# Mutating a nanobody against a VapC family toxin

The surface this nanobody covers is a patch of helices and adjoining loops, with both hydrophobic and charged side chains, on a type II toxin-antitoxin system VapC family toxin from Synechococcus elongatus. All structures and outcomes here come from computation, and none has been measured.

Target sequence: MIQLLIDTHILVWYLQADHHLDAKTAELLEDTRYDLNVSIVSIWEMAIKSGLGKLSLTIEFKDLKDLLGRLSIAVLPVEFEDIHEYLNLPFFNDHRDPFDRMLIAQSMRRSLRIVSNDSSFDLYNVDRIWI

Starting nanobody: QVQLAETGGGLVQPGGARTLSCAASESVSSLLVTGWYRQAPGKPRELVAEILRSGRIRYGDSLKGRFTISRDNAANTVNLQMNNLAPEDTALYYCNALARRPGRIIDYWGQGTQVTVSS

The predicted pose of the binder on its target:
Amino acid sequence: MIQLLIDTHILVWYLQADHHLDAKTAELLEDTRYDLNVSIVSIWEMAIKSGLGKLSLTIEFKDLKDLLGRLSIAVLPVEFEDIHEYLNLPFFNDHRDPFDRMLIAQSMRRSLRIVSNDSSFDLYNVDRIWI
Amino acid sequence: QVQLAETGGGLVQPGGARTLSCAASESVSSLLVTGWYRQAPGKPRELVAEILRSGRIRYGDSLKGRFTISRDNAANTVNLQMNNLAPEDTALYYCNALARRPGRIIDYWGQGTQVTVSS
Repeated sequence: MIQLLIDTHILVWYLQADHHLDAKTAELLEDTRYDLNVSIVSIWEMAIKSGLGKLSLTIEFKDLKDLLGRLSIAVLPVEFEDIHEYLNLPFFNDHRDPFDRMLIAQSMRRSLRIVSNDSSFDLYNVDRIWI
Repeated sequence: QVQLAETGGGLVQPGGARTLSCAASESVSSLLVTGWYRQAPGKPRELVAEILRSGRIRYGDSLKGRFTISRDNAANTVNLQMNNLAPEDTALYYCNALARRPGRIIDYWGQGTQVTVSS
């Protein structure tokens, strides 16, 4: 099975049926050839942004874990080796977002393909998918 | 909005088999998850089986192999084949659908169909 790591805002768009996520990307996320993963740091980022009023979640946060399970989306923990990879990431063009950098580190260390519309990920040795 | 109608319940002898069917008021291929739960008297509702739009399947613990879920897009139904039934399988069986709507995700439930395995 091909392993995908879903970017934070792609996950949000999918869960909330947001118009920014077109049908082809939604079909990719529902394709049985792929195992879907989200990082625990994306969950943390969602909590932070929601608390700051920068993200309006329509689902109750307490229900998110069960929902991800029902959709067969695994939540990846942060492991020491992910942090070690993170430490070794170069800085490009002041790219400093710690959440994005952890996603890159986990993608590289765990050989995951990342689903994201953010082309800045292409500066790193990651396999980015965007349709 | 989504209406779910269960059929196929009733009395069955131990070791018997039964198929439950759930008809949906909208296309089952448009629902994120469709499936079956059950609730025995005095117990919490528990997952029996569910199937994602993609066709990926989840079964409740210890039910795999005896129970099989399937989706019939032509008939617009989600079916539960139950084999080797035992008295502990006696419960009210509910059809469930999870729908993604603009701005929210919603569970819909049927009224349930009783399956009773005689002792």

Numbering runs sequentially along each chain, not by an antibody scheme. Residues belong to the binder unless identified as the target's. Each mutant is built on and compared with the incumbent, the best design so far.

## 1. R53E

R53, in CDR2, packs against target E30 and forms a salt bridge with it. The computed result for R53E is much weaker binding. No reliable pose emerges, plausibly because two acidic side chains would now repel each other.

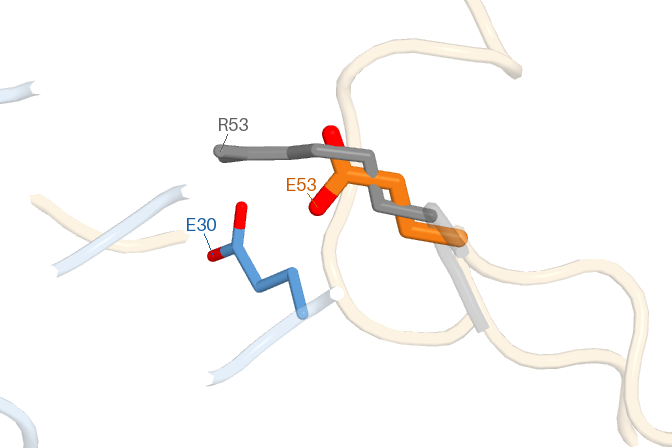
R53E beside target E30, with the old side chain in gray, the new one in orange and the target in blue. In every panel, a dashed line is a polar contact in that particular model; the discussion ignores those that don't recur across predictions.

## 2. I105P

I105, in CDR3, rests against target L15 and L67. Put simply, I105P is predicted to make the binder stick much more tightly, and this mutant becomes the incumbent. Proline keeps target L67 and trades L15 for I59. Its ring may suit this hydrophobic patch while also stiffening the loop.

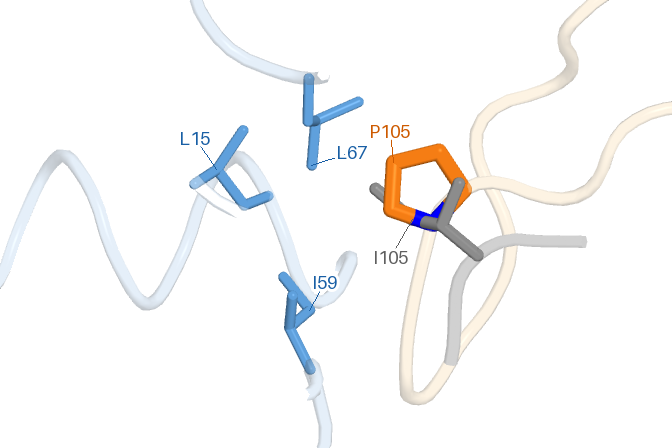
I105P with target L15, I59 and L67.

## 3. P102L

P102, in CDR3, only grazes target Q16 and A17. Within the binder, the P102L change sharply decreases predicted affinity. Leucine brushes target A17, and V33 gains packing on target R70. However, L32 leaves target L71, and G103 loses its backbone hydrogen bonds to target Q16 and T58. Proline probably holds the loop in shape for those bonds.

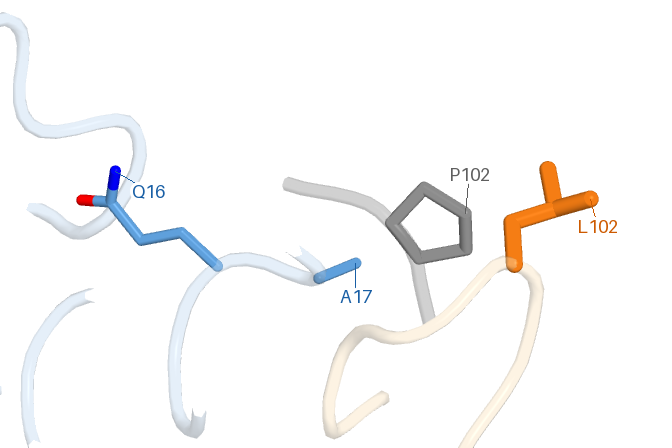
P102L with target Q16 and A17.

## 4. S54P/L98Y

S54, in CDR2, lightly touches target T32, while L98, in CDR3, lies against target R70. In silico, S54P/L98Y should lower affinity greatly. Proline now packs on target T32, and tyrosine on target L67, R70 and L71. The added contacts do not explain the loss, and the two mutations cannot be judged separately here.

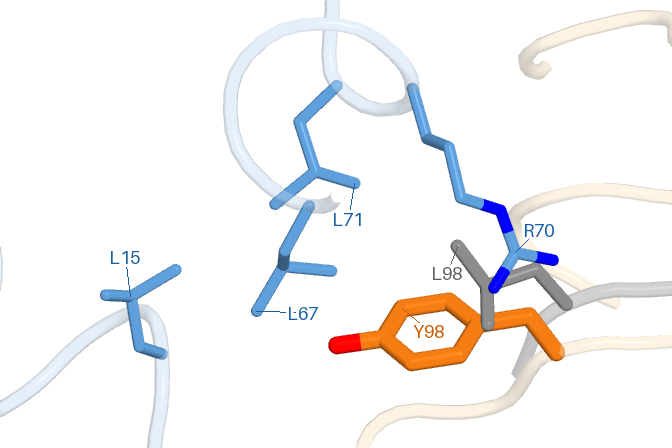
L98Y with target L15, L67, R70 and L71.

## 5. R101F/R104Y

Both CDR3 arginines skim target L15 and Q16, with R101 also near target A17 and R104 near target T58 and I59. The computed result for R101F/R104Y is much weaker binding. Both rings remain peripheral, and F101 no longer reaches target L15. Losing two positive charges without gaining real packing may be responsible.

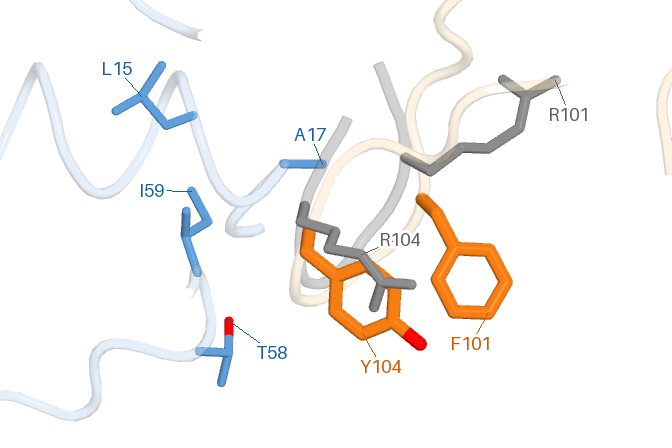
R101F/R104Y with target L15, A17, T58 and I59.

## 6. L98F

L98, which packs on target R70, now changes alone. L98F is predicted to make the binder stick less tightly. Phenylalanine reaches target L67, R70 and L71, as tyrosine did, and S54 gains a hydrogen bond to target S72. Both aromatic variants add contacts yet fare worse, suggesting that a ring is too bulky here.

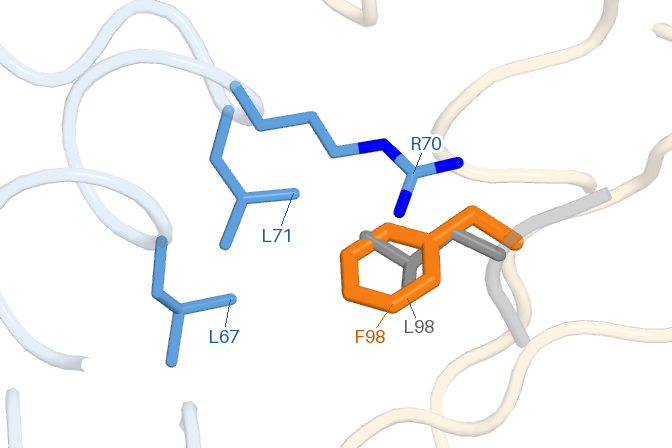
L98F with target L67, R70 and L71.

## 7. R104F/D107L

In CDR3, R104 grazes target L15, Q16, T58 and I59, and D107 forms a salt bridge with target R70. The R104F/D107L change greatly decreases predicted affinity. The mutant has no dependable pose, so its contacts cannot be read. Either replacement of a charged side chain by a hydrophobic one could be at fault.

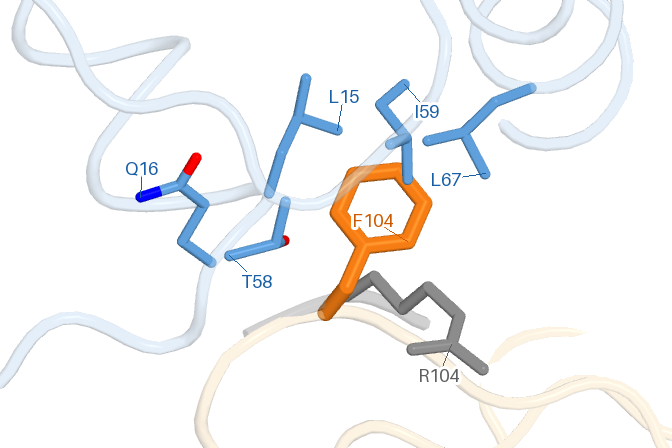
R104F with target L15, Q16, T58, I59 and L67.

## 8. P102G

P102, at the edge of target Q16 and A17, is exchanged for the smallest residue. In silico, P102G should lower affinity. Glycine makes no steady contact, and the pose shifts. S54 and R56 gain contacts with target E30, D31 and T32, while L32, R53 and R100 lose their packing on target L71, E30 and Y14, respectively. With larger and smaller replacements both disfavored, proline's rigidity seems to be what counts.

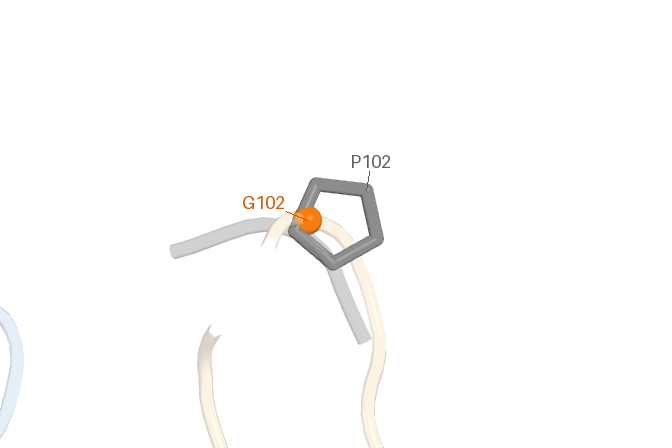
P102G, with the old binder laid onto the new pose and no target residue close enough to be drawn.

## 9. D107T

D107 pairs with target R70 through a salt bridge. Computed binding for D107T is essentially unaltered, and the incumbent stays. Threonine scarcely reaches target R70, and V33 takes over from L98 in packing against it. The bridge appears dispensable, perhaps because other residues also engage this arginine.

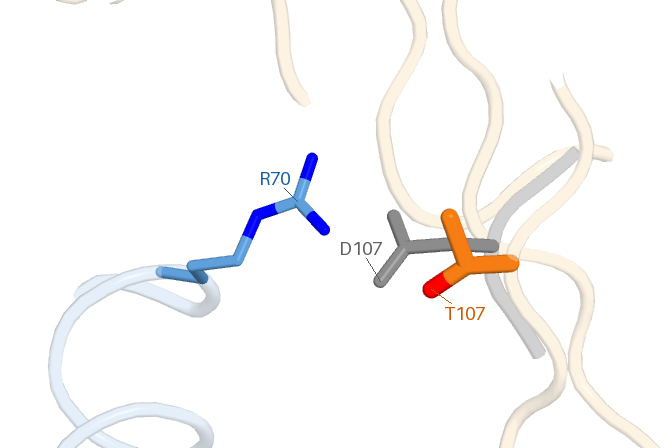
D107T with target R70.

## 10. R101I

R101 makes glancing contact with target L15, Q16 and A17. Put simply, R101I is expected to make the binder stick less tightly. Like phenylalanine earlier, isoleucine only brushes target Q16 and A17. This rim position may prefer a long, charged side chain, though the contacts say little about why.

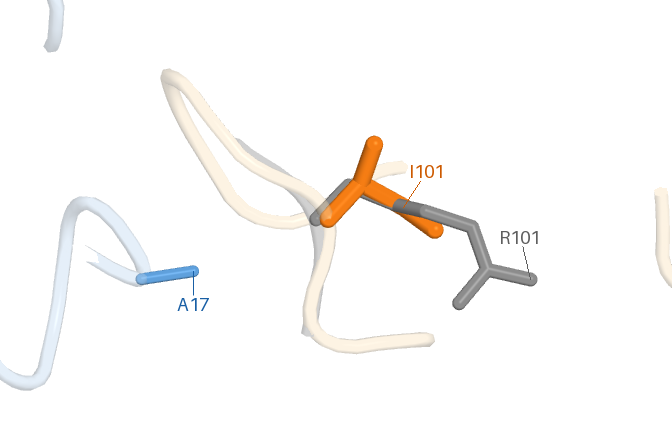
R101I with target A17.

## 11. V33I/S54G

V33, in CDR1, sits at the fringe of target R70 and L71, and S54 at the fringe of target T32. The V33I/S54G change increases predicted affinity, and both mutations join I105P in the incumbent. Isoleucine packs on target R70 and L71, while glycine lightly touches target E30 and T32. The extra methyl group may fill a gap, or glycine may relax CDR2, but neither effect is isolated.

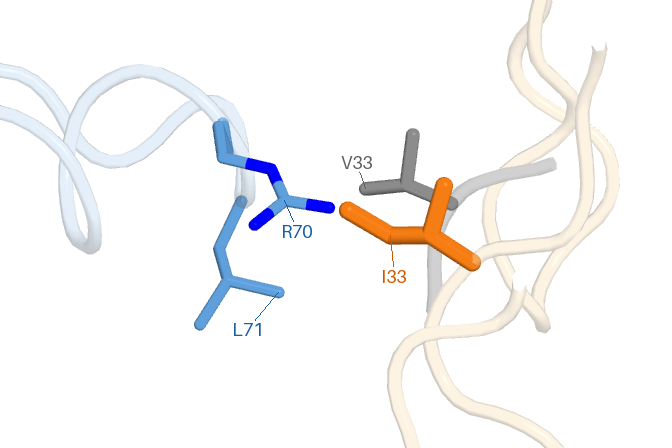
V33I with target R70 and L71.

## 12. G55T

G55, in CDR2, has only marginal contact with target T32. In silico, G55T should leave affinity about the same, and it is not carried forward. Threonine packs on target T32. R53 gives up its salt bridge to target E30 but gains a hydrogen bond to the backbone of target L29 and packing on target L36. These exchanges may cancel out.

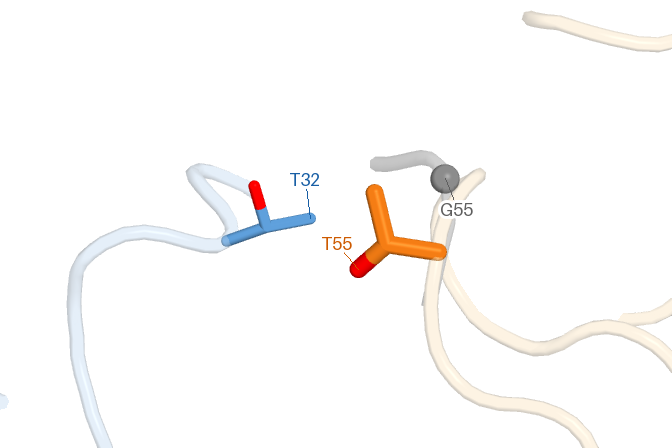
G55T with target T32.

## 13. R58I/R100F

In the incumbent, R58 in CDR2 packs on target R70 and hydrogen-bonds to its backbone and to target S72. R100 in CDR3 packs on target Y14 and A17 and hydrogen-bonds to the Y14 backbone. The computed result for R58I/R100F is weaker binding. Isoleucine merely skims target G69, R70 and S72. Phenylalanine packs on target Y14, L15 and A17, and R56 gains target T32. Neither new side chain can form the old hydrogen bonds, so either could account for the decline.

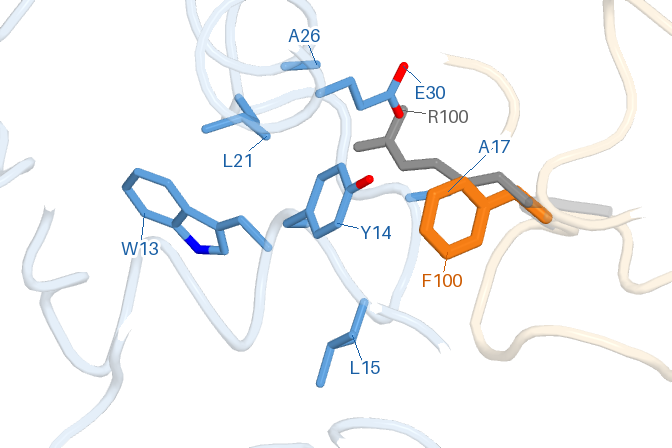
R100F with nearby target residues, including Y14, L15 and A17.

## 14. L52V/R104L

L52, in CDR2, rests on target L71, and R104 now packs against target I59. L52V/R104L is predicted to make the binder stick less tightly. Both new side chains keep the same partners, so the contacts offer no explanation. Every mutant lacking R104 has fared worse, but each also carries a second mutation.

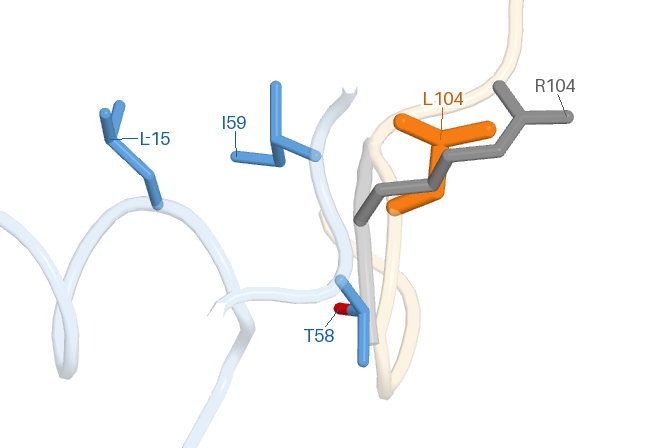
R104L with target L15, T58 and I59.

## 15. R100Y

R100 lies against target Y14 and A17 and donates a hydrogen bond to the Y14 backbone. Within the binder, the R100Y change increases predicted affinity, making this mutant the incumbent. Tyrosine preserves all these contacts. It probably offers a firmer packing surface than arginine, while its hydroxyl supplies the hydrogen bond that phenylalanine cannot.

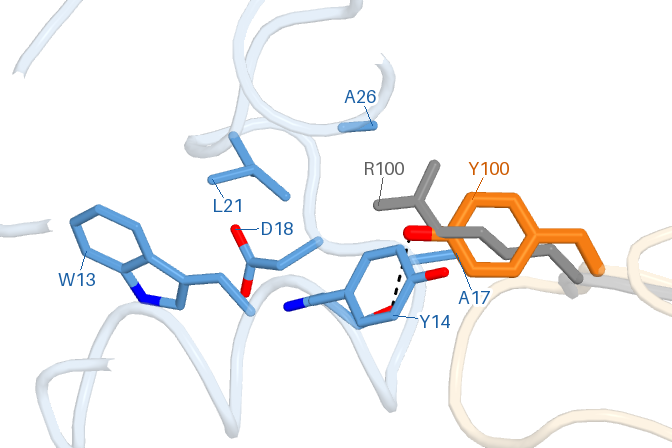
R100Y with nearby target residues, including W13, Y14 and A17.

## 16. D107S

D107 still forms its salt bridge with target R70. In silico, D107S should not appreciably alter affinity, and aspartate is retained. Serine has no steady contact, and L98 loses its packing on target R70. E50 forms a salt bridge to that arginine instead, which may compensate. R58 also packs against it, although this brings like charges together.

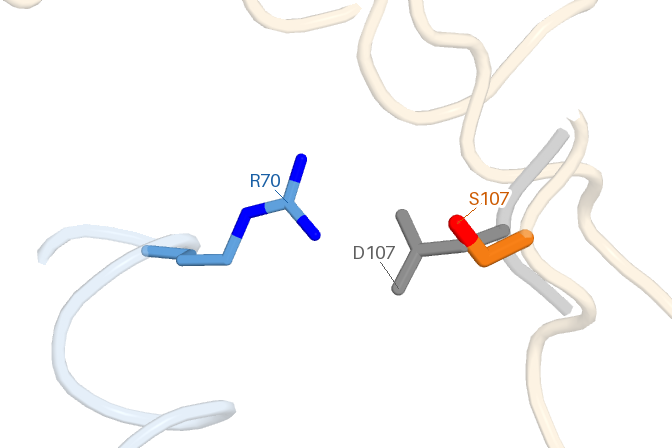
D107S with target R70.

## What the target wants from a binder

The best design is the mutant from section 15, carrying V33I/S54G/R100Y/I105P. It has a confidently modelled interface and is predicted to bind much more tightly than the starting nanobody.

Final nanobody: QVQLAETGGGLVQPGGARTLSCAASESVSSLLITGWYRQAPGKPRELVAEILRGGRIRYGDSLKGRFTISRDNAANTVNLQMNNLAPEDTALYYCNALAYRPGRPIDYWGQGTQVTVSS

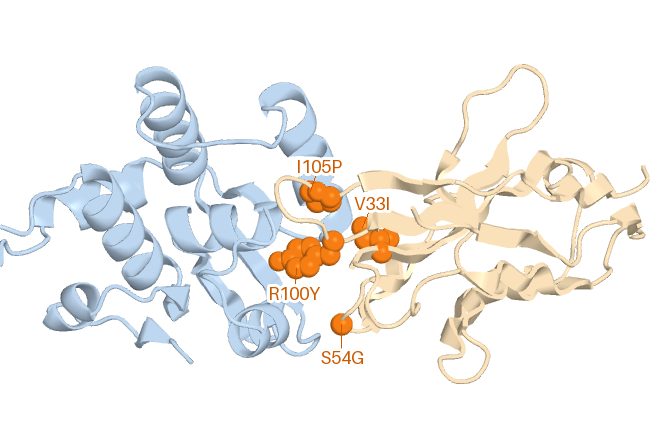
The final complex, with the target in pale blue, the binder in pale orange and the side chains that differ from the start as orange spheres.

The predictions favor aliphatic packing around target R70 and L71, supplied by L32, I33, L52 and L98, with N96 hydrogen-bonding to the arginine. In CDR3, they favor P105 against target I59 and L67, and P102, which appears to position G103 for backbone bonds to target Q16 and T58. Position 100 does best with tyrosine, which both packs and hydrogen-bonds at target Y14.

The final model pairs R53 with target E30 and R56 with target D35, whereas the charge at 107 is optional, since serine or threonine serves about as well. The predictions argue against glutamate at 53, aromatic rings at 98, leucine or glycine at 102 and hydrophobic residues at 101. Keeping R58 and R104 also looks prudent, although neither was changed alone.